The target is a LuxR family transcriptional regulator from an Enterorhabdus bacterium, possibly just one domain of it: MLGEIGSQAEAGASTAGSADQLRLQCEAIANTYLLSKREAEVMFFLARGFKSSYVQEKLYVSEGTAKTHIRHIYRKLDVHSQQQLMRLVGTVEL

The starting binder is a nanobody of 112 residues: EVQLVESGGGLVQAGGSLRLSCVASGIEVQIAKLAWYRQPPGNERDWVATIYLTSIEYADSVKGRFTVSRDNAKNTLYLQMNSLEPEDTATYYCWDRVRKIWGQGTLVTVSS

Co-folded model of the target and the binder:
């Protein structure tokens, strides 16, 4: 969370609101595609640009477990990259 | 609870146009996997069109005549039907692929 507050003046003006909005966007997607609780947590990290290693650290899971969650998320959402995932999340209007 | 409610059906002359609506609750139409199906009297349900993320696909029988669109503010999926023919007479259903939920349907009758 603190790492999301950038030094970029224009981005920083809505950083706290952007994090709340992103969380709600991810929740809508998780509901729509029936993601498990753990999958929703992993997706929220991915939507913020974090990679598998950060997921492993924060959720206390192995590399294999993290990759399995990411694969399942991508399958359920029918996306093939983190860039596509981030674009999908960004389309949600609250 | 997810609910889909179709409306806009009615009686129309051949060559005419009609717009159907599917209002959703409990899911976001903007991102859901939704489809239109139709069931002609006495027949099985036929696939009409699917909207999926940024893709829209149509059955060959309706290509060029039917158009799917969304209004995200109203959480509504539309089916614009042009150049209607008597063969288009059916009950039209909205369908959520993920939850396998149907709406109650709306009847379209195309007279010659």
């Amino acid at each position: 969370m603190l790492g999301e507050i950038g030094s970029q003046a224009e981005a920083g003006a809505s950083t706290a609101g952007s994090a709340d909005q992103l969380r709600l966007q991810c929740e809508a997607i998780a509901n729509t595609y029936l993601l498990s609780k753990r999958e929703a947590e992993v997706m929220f990290f991915l939507a913020r640009g974090f990679k598998s290693s950060y997921v492993q650290e924060k959720l206390y899971v192995s590399e294999g477990t993290a990759k399995t969650h990411i694969r399942h998320i991508y399958r359920k959402l029918d996306v093939h990259s983190q860039q596509q995932l981030m674009r999908l999340v960004g389309t949600v209007e609250l | 609870e997810v609910q889909l409610v179709e409306s806009g059906g009615g009686l129309v002359q051949a060559g005419g146009s009609l717009r159907l609506s599917c209002v959703a609750s409990g899911i976001e139409v903007q991102i859901a996997k939704l489809a239109w199906y139709r069931q002609p009297p006495g027949n099985e349900r036929d696939w009409v069109a699917t909207i999926y993320l940024t893709s829209i696909e149509y059955a060959d029988s309706v290509k060029g005549r039917f158009t799917v669109s969304r209004d995200n503010a109203k959480n509504t999926l539309y089916l614009q039907m042009n150049s209607l023919e008597p063969e288009d007479t059916a009950t039209y259903y909205c369908w959520d692929r993920v939850r396998k939920i149907w709406g109650q349907g709306t009847l379209v009758t195309v007279s010659s």

The site on the target takes in the helical residues A28, I29, N31, T32, Y33, K76, L77, L88 and T91, and the loop residues L34, D78, H80, V92 and E93. It mixes hydrophobic side chains with polar and charged ones. Numbering runs sequentially along each chain and follows no antibody scheme.

Every structure and every effect on binding described here comes from prediction, not from a laboratory test. The starting nanobody, which the model cannot place on the target with confidence, is our first running best.

Is the variant with R99G, in CDR3, predicted to bind less or more avidly than the running best? Less avidly. Glycine removes a long, positively charged side chain and makes the loop more flexible. Neither version has a reliable pose, so no particular contact can be blamed, and R99 stays.

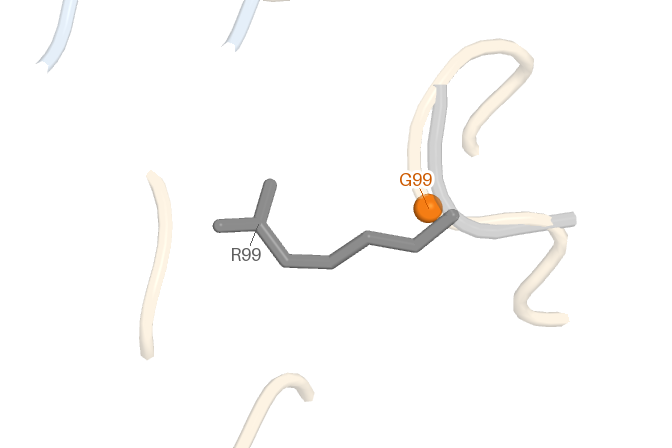
R99G, with the old binder laid onto the new pose and no target residue near enough to draw; in the close-ups, old side chains are gray, new ones orange and target residues blue. Only one of the repeated predictions is pictured each time, with dashes for its possible hydrogen bonds; the text counts only contacts that most of the models share.

Good or bad for predicted binding: I56L, in CDR2? Neither good nor bad. Isoleucine and leucine are hydrophobic isomers that differ in where they branch. The binder's placement is uncertain with either, and the starting design remains the running best.

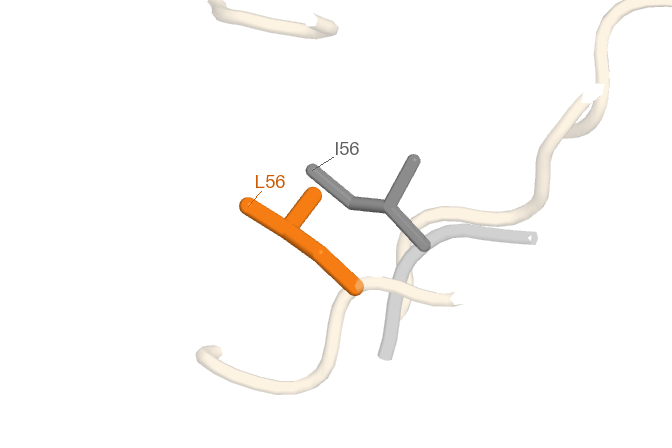
I56L, with no target residue close enough to be drawn.

What is your verdict on L53P, also in CDR2: a help, a hindrance, or neither? A help, by prediction. Where there was no dependable pose, there is now one in which the binder's P53 packs against the target's L88. Proline offers a small nonpolar ring to that leucine and restricts the backbone, which may help the loop settle in this design. L53P is carried forward.

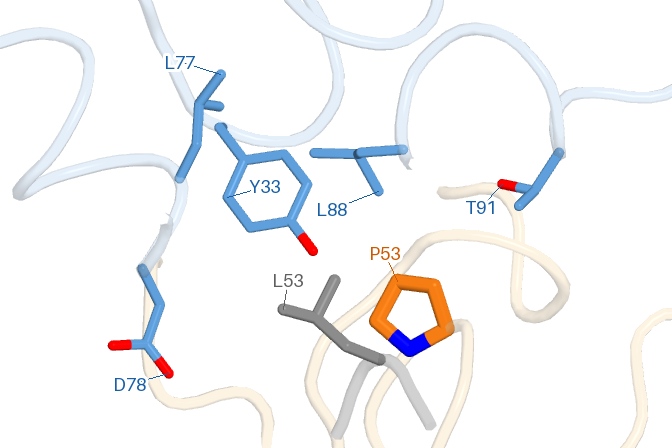
L53P, shown with the target's Y33, L77, D78, L88 and T91.

Does Y52N, next door in CDR2, undermine what the running best already does against the target? Yes, it weakens predicted binding. The binder's Y52 only grazes the target's D78, yet with the smaller, polar asparagine the pose becomes uncertain. So light a contact hardly explains the loss; the ring may support the loop in this setting. Y52 stays.

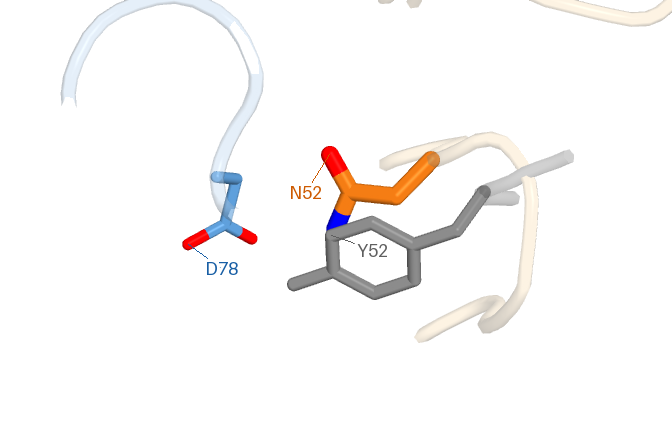
Y52N, shown with the target's D78.

Would you expect K33R/R99F, in CDR1 and CDR3, to bind less or more avidly? Far less avidly, the model says. In the running best, the binder's K33 forms a salt bridge with the target's D78, while R99 hydrogen-bonds to the backbone of the target's N31 and T32 and packs against its L34. Arginine keeps the charge at 33, but phenylalanine cannot make those hydrogen bonds. The variant has no reliable pose and is dropped, and this trial alone cannot divide the blame.

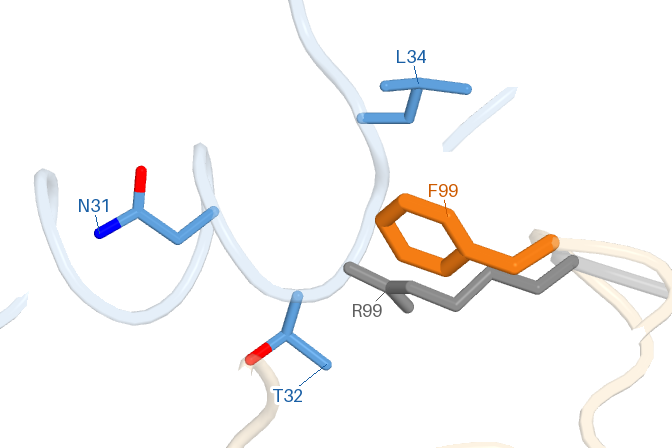
R99F, shown with the target's N31, T32 and L34.

Good or bad for binding: A32V/R99G, again in CDR1 and CDR3? Bad, and by a wide predicted margin. The binder's A32 just brushes the target's T32 and Y33, and valine adds bulk there. Glycine at 99 gives up both arginine's hydrogen bonds and its packing. The model can no longer place the binder. Either replacement could be responsible, and neither is kept.

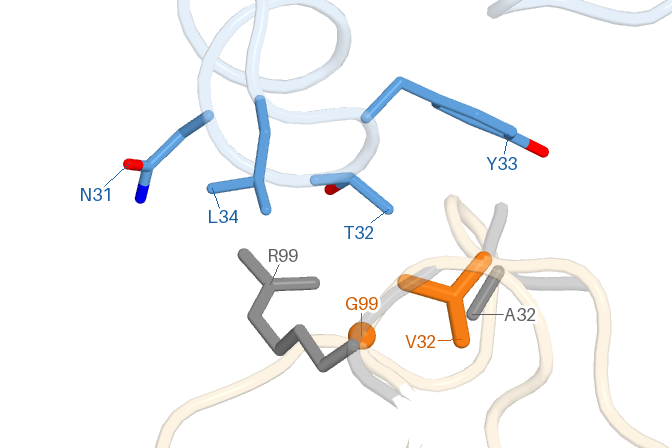
A32V/R99G, with the variant laid onto the earlier design's pose, beside the target's N31, T32, Y33 and L34.

Could you give me your verdict on R99F by itself: a help, a hindrance, or neither? A large hindrance to predicted binding. This CDR3 replacement is enough to leave the pose uncertain without any change at 33. A phenyl ring could in principle pack against the target's L34, but it has nothing to donate to the backbone of N31 and T32. The running best, as it stands, seems to depend on those hydrogen bonds, and it keeps R99.

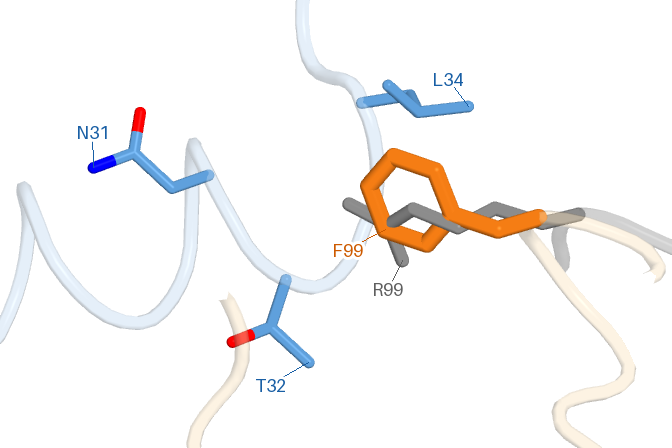
R99F as a single replacement, shown with the target's N31, T32 and L34.

Does E28T, in CDR1, undermine what the running best does well? No, it keeps pace in the prediction. The binder's E28 has no lasting contact with the target, whereas T28 makes a backbone hydrogen bond to the target's T32. Nearby, the binder's G26 gains a backbone hydrogen bond to the target's N31, and its Q30 packs against V92 and hydrogen-bonds to the backbone of E93. These new contacts bring no clear gain, so the running best is unchanged.

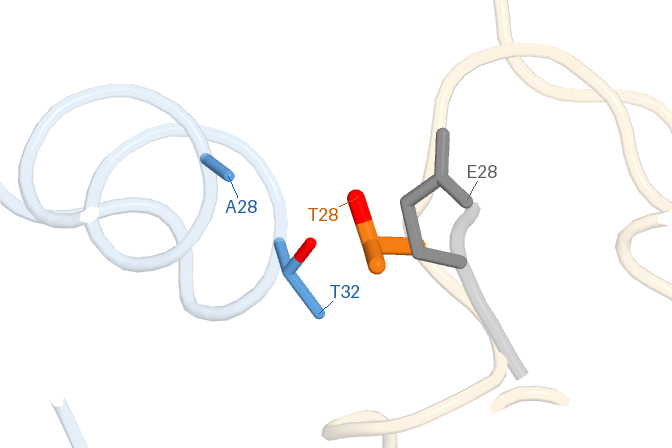
E28T, shown with the target's A28 and T32.

Can you tell whether E28Y/I31S/K33N, all in CDR1, binds less or more avidly than the running best? Far less avidly, as modelled. The binder's I31 packs among the target's A28, I29, T32 and V92 and makes a backbone hydrogen bond to Y33. Small, polar serine is a poor substitute in such a nonpolar spot. Asparagine at 33 cannot keep the salt bridge to the target's D78, and tyrosine adds a large ring at 28. No trustworthy pose remains, the causes cannot be separated, and the variant is discarded.

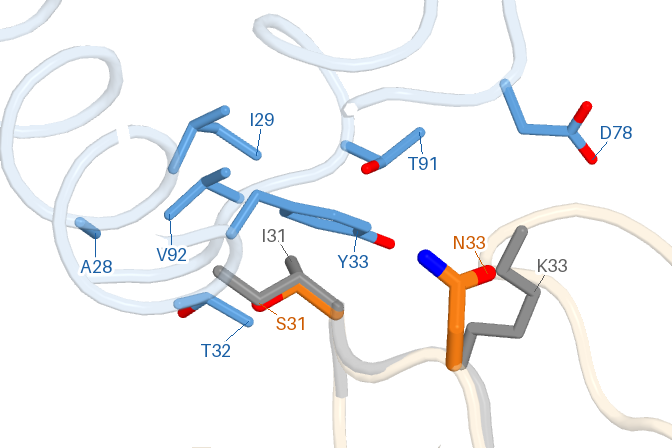
I31S/K33N, with the variant laid onto the earlier design's pose, beside the target's A28, I29, T32, Y33, D78, T91 and V92.

Good or bad for predicted binding: T54K, in CDR2? Bad. The binder's T54 makes only glancing contact with the target's T91, and with lysine the placement becomes doubtful. A long positive side chain may be awkward near the target's R87 in this pose, though the contacts do not establish that. T54 stays.

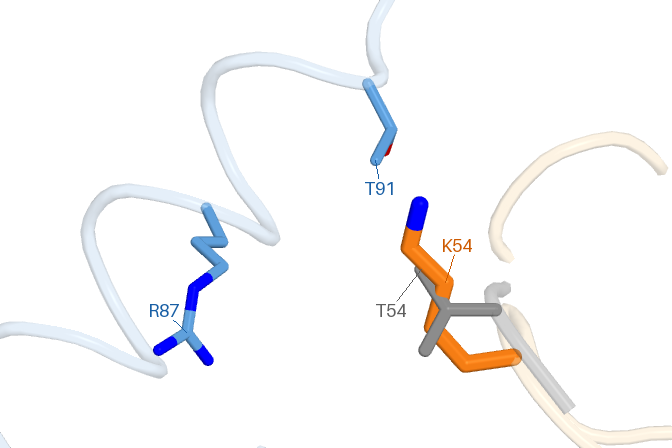
T54K, shown with the target's R87 and T91.

And your verdict on V98G, in CDR3: a help, a hindrance, or neither? A large hindrance, according to the model. The binder's V98 packs against the target's Y33 and L34, a natural match of nonpolar surfaces. Glycine removes that side chain and loosens the loop, and the pose is no longer dependable. Because the replacement comes alone, it is good evidence that valine matters here, and V98 is retained.

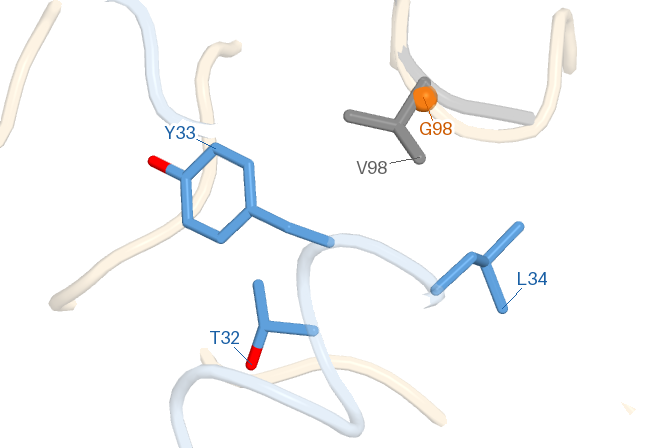
V98G, with the variant laid onto the earlier design's pose, beside the target's T32, Y33 and L34.

Does E28T/R99F, in CDR1 and CDR3, undermine what the running best does well? No, it builds on it, improving predicted binding. T28 again makes its backbone hydrogen bond to the target's T32. F99 gives up arginine's hydrogen bonds and packs against the target's T32 and L34. The binder's I27 now packs on T32 too, and Q30 reaches V92 and the backbone of E93. In exchange, the binder's I31 stops packing on the target's A28, P53 on L88, and V98 on L34.

Alone, E28T is neutral and R99F is very harmful, so the gain belongs to the pair. Perhaps the extra hold through CDR1 makes arginine's hydrogen bonds dispensable and lets the ring contribute. Both replacements enter the running best.

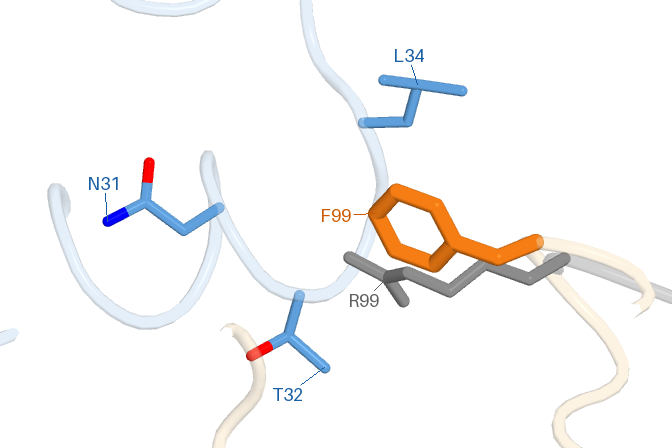
R99F, shown with the target's N31, T32 and L34.

Is Q30R/I31V, in CDR1, expected to bind less or more avidly than the running best? Far less avidly. The binder's Q30 hydrogen-bonds to the backbone of the target's T91 and E93 and packs against V92 and E93. Its I31 packs against the target's I29, T32 and V92, with a backbone hydrogen bond to Y33. Arginine is longer than glutamine and may miss that geometry, while valine is a carbon short of isoleucine. The pose becomes unreliable through one change or both, and neither is adopted.

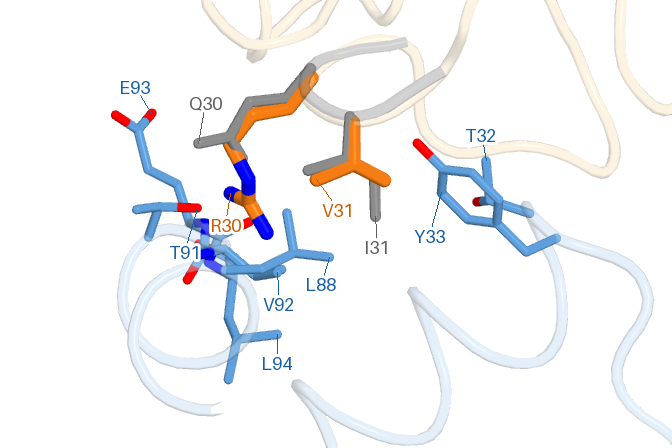
Q30R/I31V, with the variant laid onto the earlier design's pose, beside the target's T32, Y33, L88, T91, V92, E93 and L94.

Good or bad for binding: I31L/A32R, also in CDR1? Very bad, by prediction. Leucine keeps the hydrophobicity of I31 but presents a different shape to the target's I29, T32 and V92. Arginine puts a long, charged chain where the binder's A32 merely skims the target's T32. The model finds no convincing placement, and the pair is rejected. Every variant altering the binder's 31 or 32 has fared badly, although none changes either position alone.

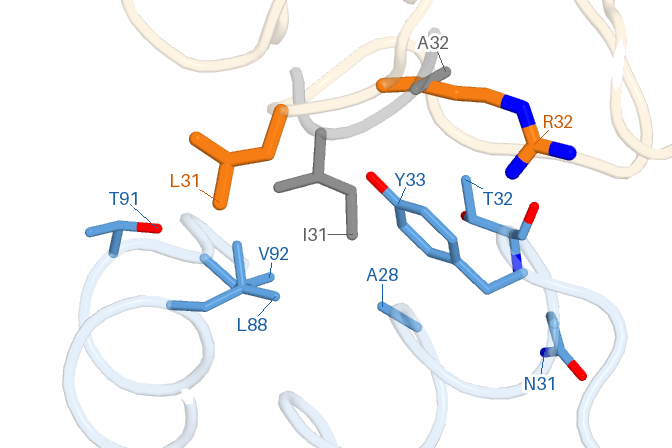
I31L/A32R, with the variant laid onto the earlier design's pose, beside the target's A28, N31, T32, Y33, L88, T91 and V92.

What would your verdict be on K33R/Y52N/T54K, across CDR1 and CDR2: a help, a hindrance, or neither? A help to predicted binding. In the running best, the binder's K33 now only grazes the target's Y33, K76 and D78. R33 packs against Y33, as suits a flat guanidinium group beside an aromatic ring. Positions 52 and 54 have no persistent target contact before or after.

Y52N and T54K each hurt an earlier design, in which the old residues did touch the target, so the setting appears to matter. R33 supplies the visible new contact, but no variant isolates its effect. All three replacements are carried forward.

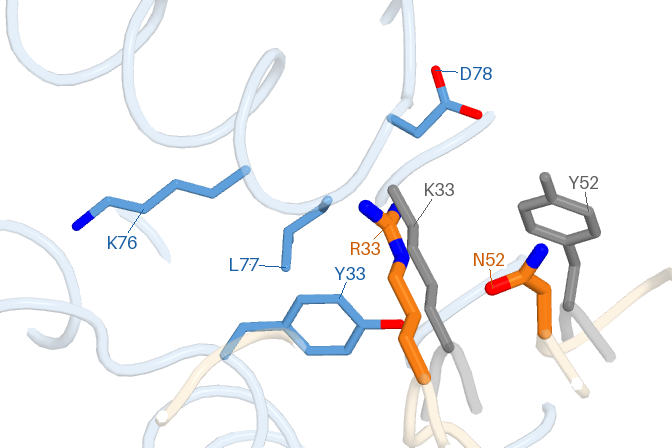
K33R/Y52N, shown with the target's Y33, K76, L77 and D78.

Does P53L, restoring the original CDR2 residue, undermine what the running best does well? No, it builds on it, and predicted binding improves. The binder's P53 by now only brushes the target's Y33, whereas L53 packs against L88. The binder's K54 also gains a salt bridge with the target's D78, and F99 firms up its packing on T32. Proline helped the starting design, but with the neighbors changed, leucine's reach and freer backbone may serve better. With either residue, the gain comes with packing on L88. The replacement is kept.

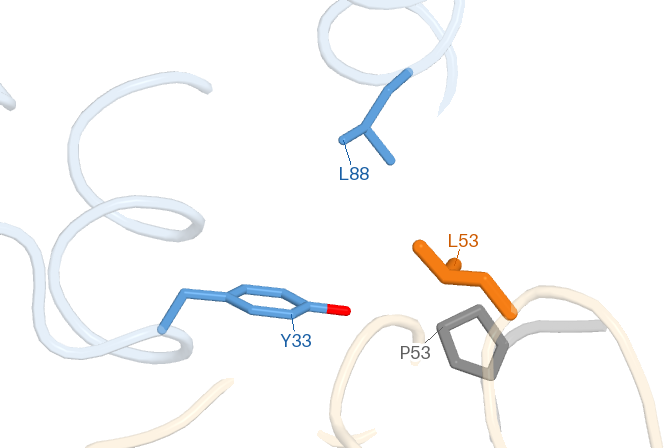
P53L, shown with the target's Y33 and L88.

This last design is the best overall, with a confidently modelled interface and far better predicted binding than the start. Its net changes are E28T/K33R/Y52N/T54K/R99F: EVQLVESGGGLVQAGGSLRLSCVASGITVQIARLAWYRQPPGNERDWVATINLKSIEYADSVKGRFTVSRDNAKNTLYLQMNSLEPEDTATYYCWDRVFKIWGQGTLVTVSS

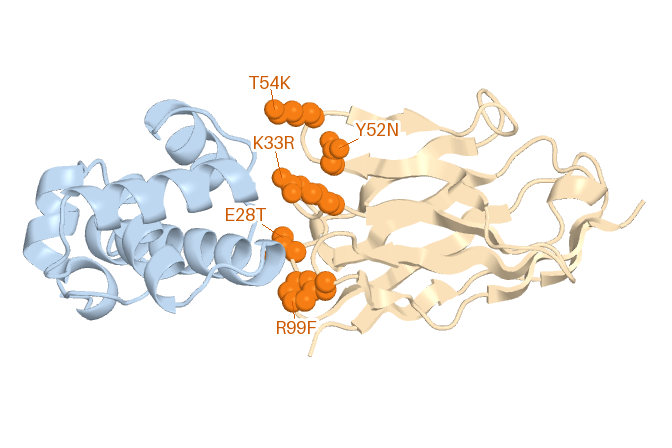
The final complex, with the target pale blue, the binder pale orange and the side chains that differ from the start as orange spheres.

The predictions favor a binder whose CDR1 carries much of the interface. Isoleucine at 31 fits among the target's I29, T32, Y33 and V92, while the binder's I27 and T28 hold T32 by packing and a backbone hydrogen bond. Glutamine at 30 bonds to the target backbone at T91 and E93, and the framework's N72 also rests against E93. Arginine at 33 lies against the target's Y33 and hydrogen-bonds to the backbone of K76.

In the other loops, they favor nonpolar side chains at 98 for the target's Y33, at 99 for T32 and L34, and at 53 for L88, with a positive charge at 54 to meet D78. They argue against glycine at 98 or 99, and advise caution over reshaping 30 or 31 or enlarging 32, though those changes were only tried in groups. Phenylalanine at 99 is favored only alongside T28, and the choices at 52 to 54 depend on the rest of the binder, so each is best judged in the design that will carry it.